Mutational analysis of a minibinder against a Geotalea PWHR motif protein

The surface that the binder covers is made of helices and adjoining loops, where tyrosine and arginine side chains lie among glycines and aliphatic residues. It belongs to the methylated DNA--protein cysteine S-methyltransferase-related PWHR motif protein from Geotalea, and the sequence used may be a single domain. However plausible they seem, all structures and binding effects described here are computed, not measured.

Target sequence: MKSPNNYSHIYSIVACIPNGRVATYGQIARLAGIPGGARLVGYALSVLADRSIPWHRVVNARGEISPRSGSVTAGDVQRLRLEEEGVQFDRQGRIVLSRYQWRQQHGARQIA

Starting binder, 76 residues: SEEEYRRLVARLEQMIFDLSGGNPGASYPEEEIRDLLSRARAVAESPEALHRVSALRDFFASPEMKALDELDALQQ

Computed backbone of the complex, before any changes:
Amino acid sequence: MKSPNNYSHIYSIVACIPNGRVATYGQIARLAGIPGGARLVGYALSVLADRSIPWHRVVNARGEISPRSGSVTAGDVQRLRLEEEGVQFDRQGRIVLSRYQWRQQHGARQIA
Amino acid sequence: SEEEYRRLVARLEQMIFDLSGGNPGASYPEEEIRDLLSRARAVAESPEALHRVSALRDFFASPEMKALDELDALQQ
């Protein structure tokens, strides 16, 4: 199995998302060096064992929290944690990415 | 067996990688995916293995994948 190093890298990047900010699955994939790997990031987060990793800060490209795990409870936890961090959801249940998306600095910080 | 579990999971994870942009032209028969998932579930023993098989099943059962499969079936 080749994926442990890729998943570990994904998790380390997710751990860098600041409180009160979100990142998209595609953004995490690009930072991890696997452009186009947004669905793989989703899978990696679904098998995440270390709950201290801020998986709740990862959202889809539309700013939606996805019930990809098939659990309504997981979506409720994600929303609650984001709201506790000051992230607001609009009337359609979306996060305004222009306001909340994590913005990495350019230059030497290509990978978190 | 543990070796069979690892082989089946590795195959499924490669499919996830391919379908997630690693190979843009990749396509896999739904029946093959279901067979691999069933076989992986049958040999999964540890709590971690059972959870991983569940996550694999959830990935392939996503609404986006189901909608694409339905459109593909209508075109056949």

Each trial mutates the reference, the best design so far, and is compared with it. Mutations always refer to the binder.

Trial 1 makes p.Leu50Arg in helix 3, where the leucine has no stable contact with the target. Predicted affinity is essentially unchanged, and the starting design remains the reference. The arginine also finds no steady partner, which probably explains the tolerance.

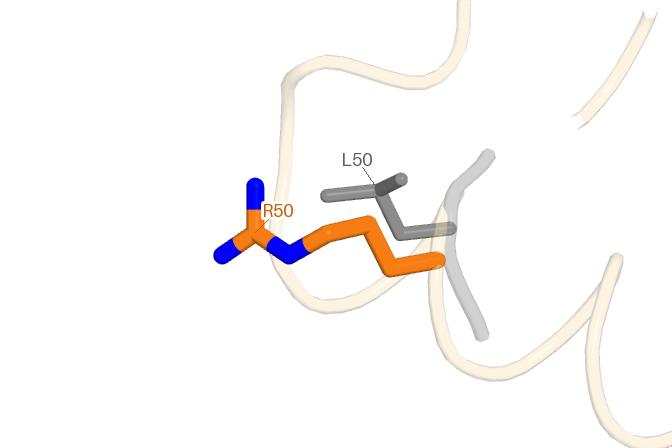
The p.Leu50Arg site, with the old side chain gray and the new one orange; target residues, blue in other close-ups, are too distant to appear. These views use one predicted model apiece and draw its polar contacts as dashes; the discussion ignores those that don't recur across predictions.

Trial 2, p.Phe59Gln, replaces a helix 3 ring that rests against target Arg39. Predicted affinity is much lower. The binder cannot be placed reliably, perhaps because a polar amide substitutes poorly for an aromatic face beside the arginine.

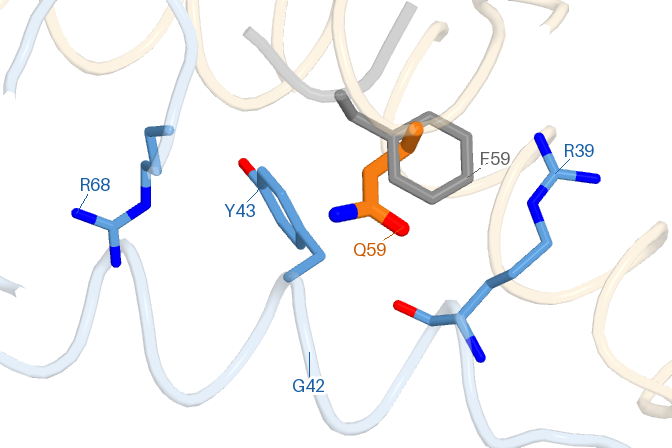
Mutation p.Phe59Gln with target Arg39, Gly42, Tyr43 and Arg68.

In trial 3, p.Ala55Trp enlarges a helix 3 residue whose methyl group meets target Tyr43. The variant has far lower predicted affinity. No dependable binding mode emerges, and the indole may be too large for the space.

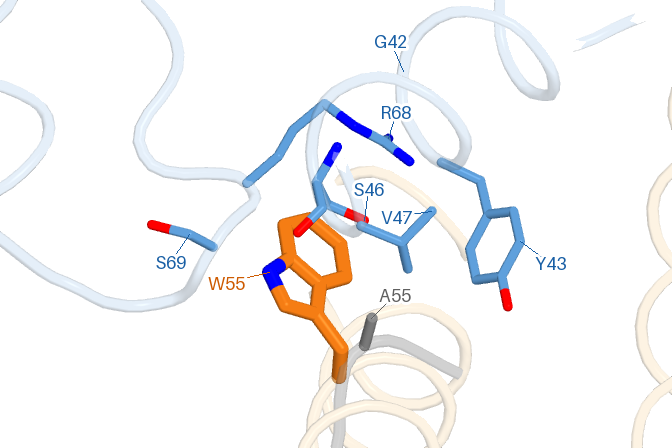
Mutation p.Ala55Trp overlaid on the reference pose, near target Tyr43, Ser46 and Val47.

Trial 4 introduces p.Glu13Trp in helix 1, where the glutamate both lies against target Tyr43 and hydrogen-bonds to it. Predicted affinity falls sharply. The modelled complex is uncertain; losing the carboxylate as an acceptor is one plausible cause.

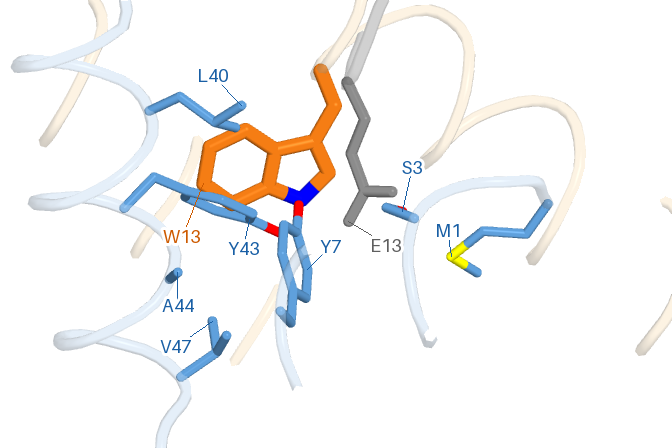
Mutation p.Glu13Trp overlaid on the reference pose, near target Tyr7, Leu40 and Tyr43.

Trial 5, p.Phe59Tyr, adds a hydroxyl to the ring beside target Arg39. Predicted affinity is lower, and the binder's placement is unresolved. The loss is milder than with glutamine, suggesting that the ring helps but a polar tip fits poorly.

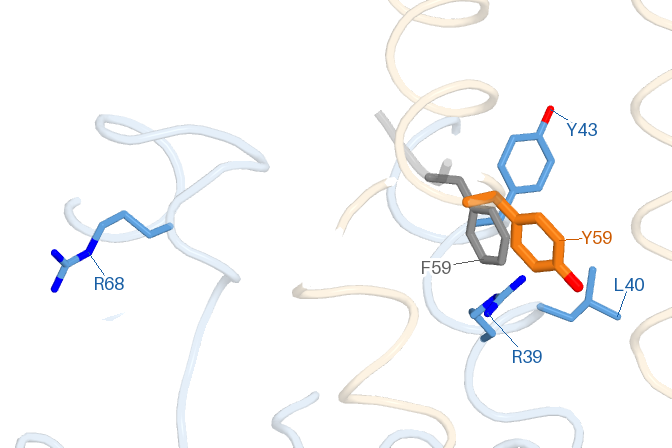
Mutation p.Phe59Tyr with target Arg39, Leu40, Tyr43 and Arg68.

Trial 6 combines p.Asp58Glu/p.Phe59Leu in helix 3. The aspartate grazes target Arg68 and Ser69, while the phenylalanine meets Arg39. Much lower predicted affinity follows, with no trustworthy arrangement of the chains. A need for the ring would fit, although the two effects cannot be separated.

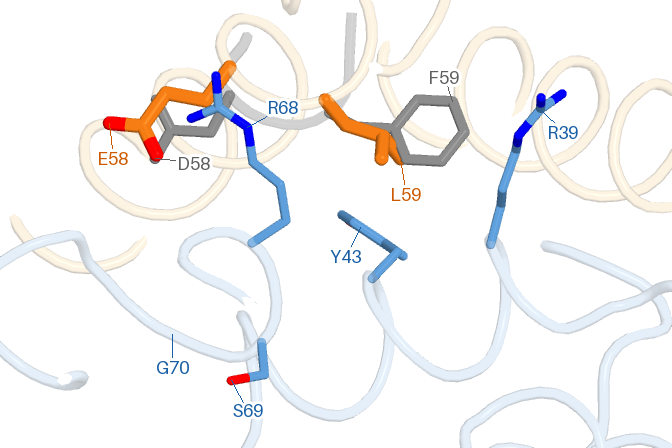
Mutations p.Asp58Glu/p.Phe59Leu with target Arg39, Tyr43, Arg68 and Ser69.

In trial 7, p.Glu13Leu exchanges the hydrogen-bond partner of target Tyr43 for a nonpolar residue of similar size. Predicted affinity is far lower. New contacts cannot be assigned, but the result points to the glutamate's polar chemistry, since bulk alone would hardly explain it.

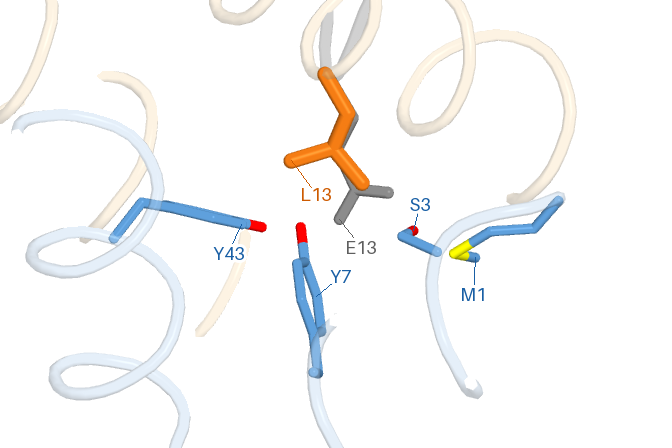
Mutation p.Glu13Leu overlaid on the reference pose, near target Tyr7 and Tyr43.

Trial 8 makes p.Glu13Tyr/p.Ser20Pro in helix 1. The glutamate engages target Tyr43; the serine nestles against target Gly37, Arg39 and Leu40, hydrogen-bonding to the backbones of Gly37 and Leu40. The pair greatly lowers predicted affinity and leaves the complex ill defined. Loss of the carboxylate, proline's distortion of the backbone, or both could be responsible.

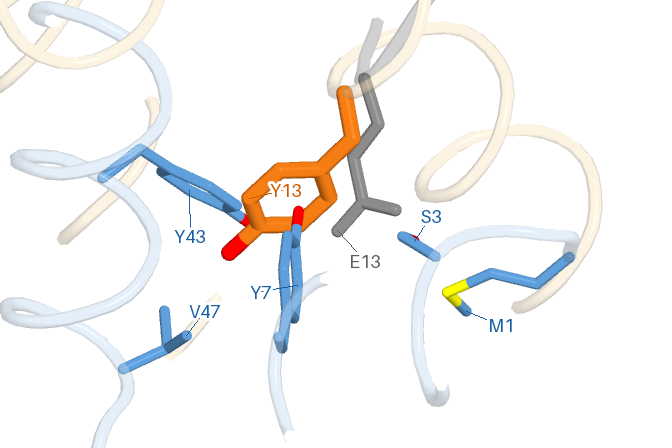
Mutation p.Glu13Tyr overlaid on the reference pose, near target Tyr7, Tyr43 and Val47.

Trial 9, p.Ala55Tyr, puts a phenol where the alanine touches target Tyr43. Predicted affinity is much lower. As with tryptophan, no reliable docking results, suggesting that a rigid ring crowds this spot.

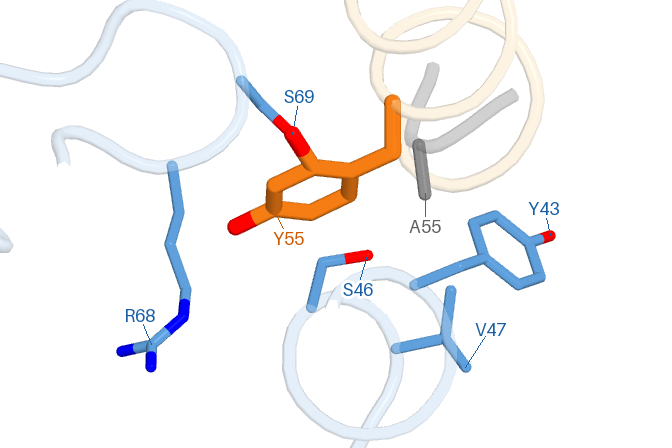
Mutation p.Ala55Tyr with target Tyr43, Ser46 and Val47.

Trial 10 applies p.Glu13Gln/p.Phe59Tyr to the partners of target Tyr43 and Arg39, respectively. Predicted affinity drops steeply, and the binding geometry is uncertain. Because p.Phe59Tyr alone costs less, even the change from carboxylate to amide appears to add a penalty.

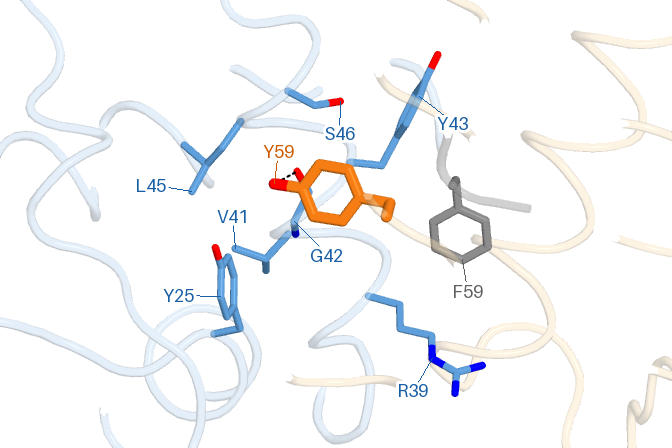
Mutation p.Phe59Tyr in the double variant, with target Tyr25, Arg39, Gly42 and Tyr43.

In trial 11, p.Glu13Asn/p.Leu56Arg alters two residues that contact target Tyr43, from helices 1 and 3. The result is far lower predicted affinity, without a credible model of the interface. The shorter amide may miss the hydrogen bond, and the arginine may disrupt nonpolar packing; neither is tested alone.

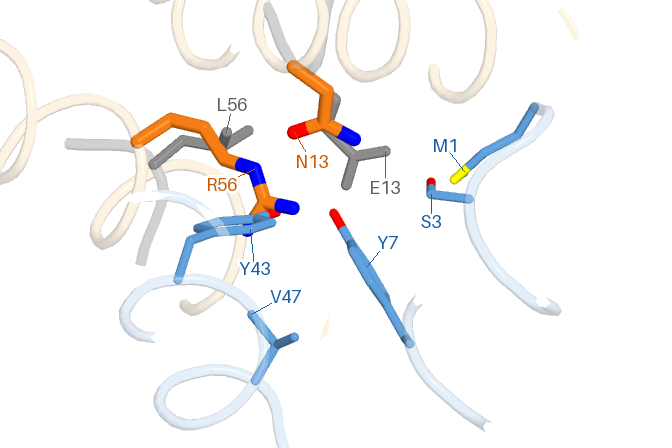
Mutations p.Glu13Asn/p.Leu56Arg overlaid on the reference pose, near target Tyr7, Tyr43 and Val47.

Trial 12 makes p.Ser20Tyr/p.Asp58Ser, replacing the serine bonded to target Gly37 and Leu40 and the aspartate that skims target Arg68 and Ser69. Predicted affinity is about the same, so the reference stands. The binder shifts, its Tyr20 lying along target Arg39 with a hydrogen bond and its Ser58 just brushing Ser69. The new contacts may offset those lost.

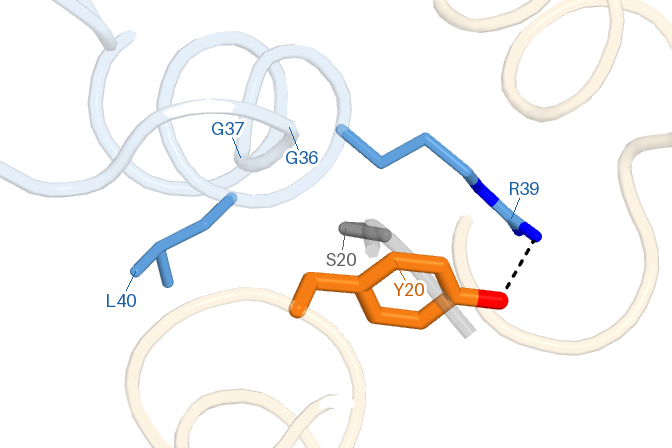
Mutation p.Ser20Tyr with target Gly36, Gly37, Arg39 and Leu40.

Trial 13, p.Ser20Asn, changes only the serine that sits against target Gly37, Arg39 and Leu40. Predicted affinity is lower, and the binder has no well-defined position. Asparagine may fit the backbone less closely than serine while lacking the broad face that tyrosine offers the arginine.

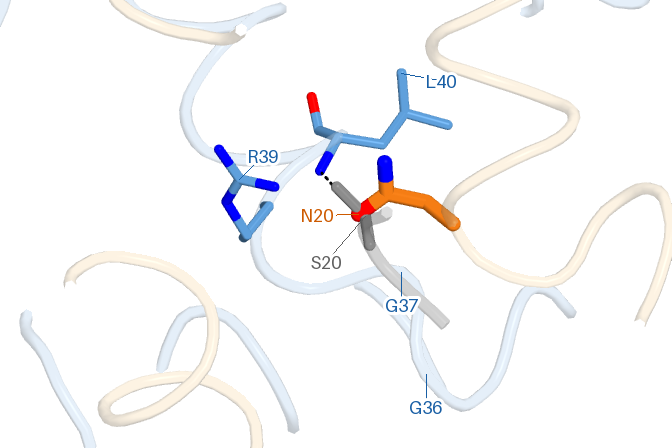
Mutation p.Ser20Asn with target Gly36, Gly37, Arg39 and Leu40.

In trial 14, p.Ala55Gln lengthens the small residue next to target Tyr43. Predicted affinity hardly changes, and the mutation is not kept. In a shifted pose, the glutamine contacts target Ser46 and hydrogen-bonds to its backbone, while binder His51 loses its bond there. Binder Leu68 reaches target Ala38, and binder Asp72 meets Gly26 and forms a salt bridge with Arg30. A flexible side chain can apparently be accommodated where rings cannot.

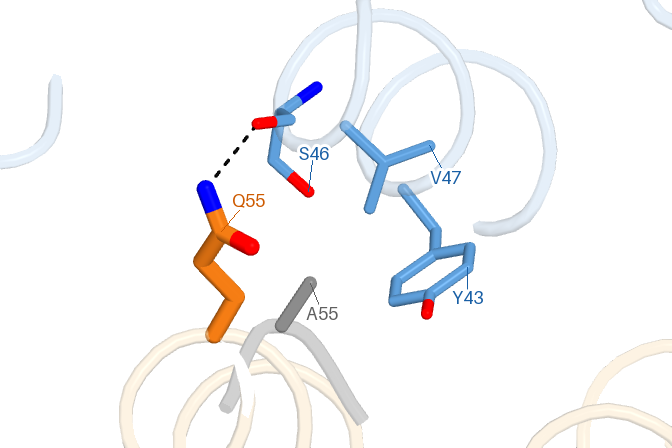
Mutation p.Ala55Gln with target Tyr43, Ser46 and Val47.

Trial 15 introduces p.Leu19Asp in helix 1, where the leucine makes only glancing contact with target Arg39. Predicted affinity is much higher, and this variant becomes the reference. The aspartate forms a salt bridge with Arg39 and the pose shifts. In helix 4, binder Leu68 gains contact with target Ala38, Asp69 hydrogen-bonds to the target Arg39 backbone, and Asp72 meets target Gly26. Charge pairing and the added helix 4 contacts probably both contribute.

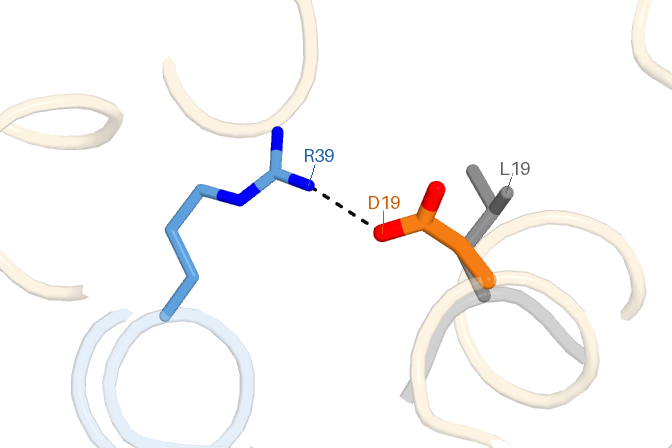
Mutation p.Leu19Asp with target Arg39, the previous binder overlaid on the new pose.

Trial 16, p.Glu64Arg, reverses the charge of a helix 4 residue lying against target Pro67. Relative to the new reference, predicted affinity is far lower. The binder moves, with Arg64 close to target Arg39; binder Met65 loses target Arg39 and Gly42, and binder Leu68 loses Tyr25. Repulsion between the arginines is a likely cause.

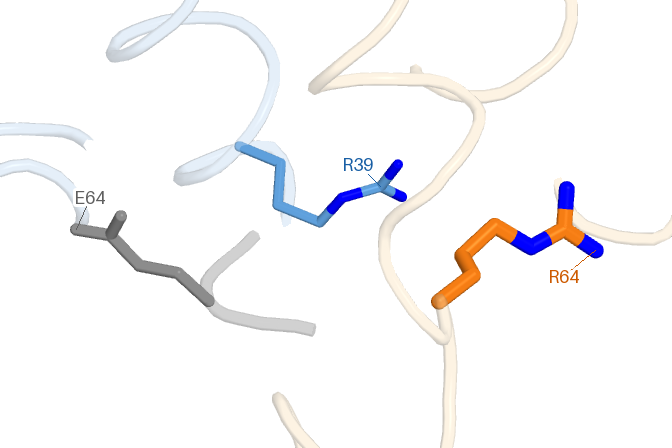
Mutation p.Glu64Arg with target Arg39, the previous binder overlaid on the new pose.

Trial 17 makes p.Ala61Phe/p.Glu64Arg. The alanine, in helix 3, has no lasting target contact, and the glutamate touches target Pro67. Predicted affinity is higher, and both mutations join Asp19 in the reference. Binder Arg64 now lies against target Ser66, while Phe61 has no steady partner on the target. Comparison with trial 16 implies that the phenylalanine makes the arginine acceptable, though its contacts do not explain how. It might influence the seating of helix 4.

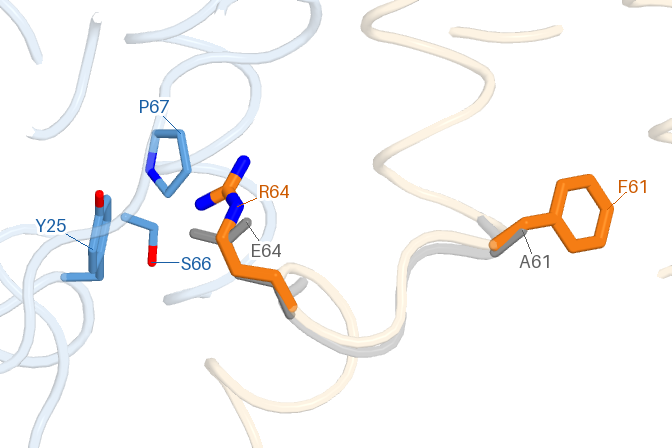
Mutations p.Ala61Phe/p.Glu64Arg with target Tyr25, Ser66 and Pro67.

In trial 18, p.Glu13Phe replaces the glutamate that still touches and hydrogen-bonds to target Tyr43. Predicted affinity is much lower, with no convincing bound arrangement. An aromatic ring again seems unable to stand in for the carboxylate.

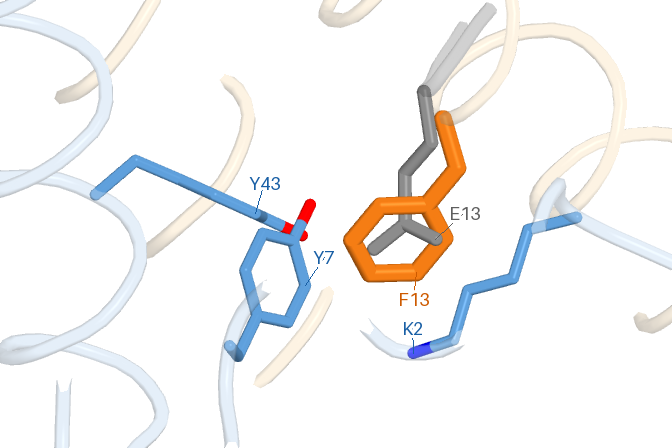
Mutation p.Glu13Phe overlaid on the reference pose, near target Lys2, Tyr7 and Tyr43.

Trial 19, p.Ile16Ala, shortens a helix 1 side chain that leans on target Tyr43. Predicted affinity is higher, and the mutation is carried forward. The alanine only skims target Leu40, but binder Phe59 gains contact with that leucine. Removing bulk may let the neighbouring surfaces settle together.

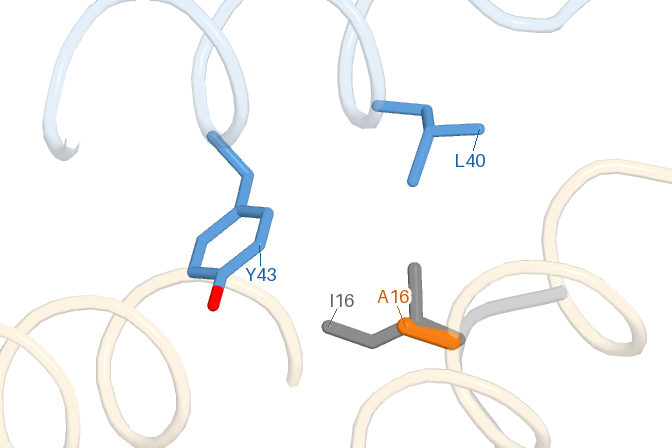
Mutation p.Ile16Ala with target Leu40 and Tyr43.

The best design overall carries p.Ile16Ala/p.Leu19Asp/p.Ala61Phe/p.Glu64Arg. Its predicted affinity is much higher than that of the starting binder, and its interface is modelled with confidence.

Final binder: SEEEYRRLVARLEQMAFDDSGGNPGASYPEEEIRDLLSRARAVAESPEALHRVSALRDFFFSPRMKALDELDALQQ

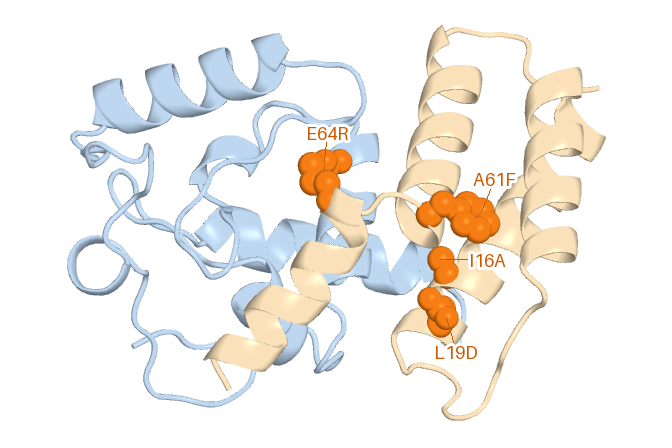
The final complex, with the target pale blue, the binder pale orange and the side chains that differ from the start as orange spheres.

The predictions favor a binder organized around target Tyr43 and Arg39. At Tyr43, they favor a hydrogen-bonding glutamate at binder position 13, with Ala55 and Leu56 providing nonpolar contact and a small residue nearby at 16. At Arg39, they favor aspartate at 19 and phenylalanine at 59, with serine retained at 20 beside target Leu40.

Helix 4 extends the modelled interface. Binder Met65 touches both central target residues, Leu68 meets target Tyr25, Ala38 and Arg39, and Asp69 and Asp72 form salt bridges with target Arg39 and Arg30, respectively, although no trial tests these four positions. Arginine at 64 lies along the target loop from Ser66 to Arg68, but is favored only together with Phe61. The predictions argue against replacing binder Glu13 or Phe59, placing large rings at 55 or asparagine at 20, and bringing positive charge close to target Arg39.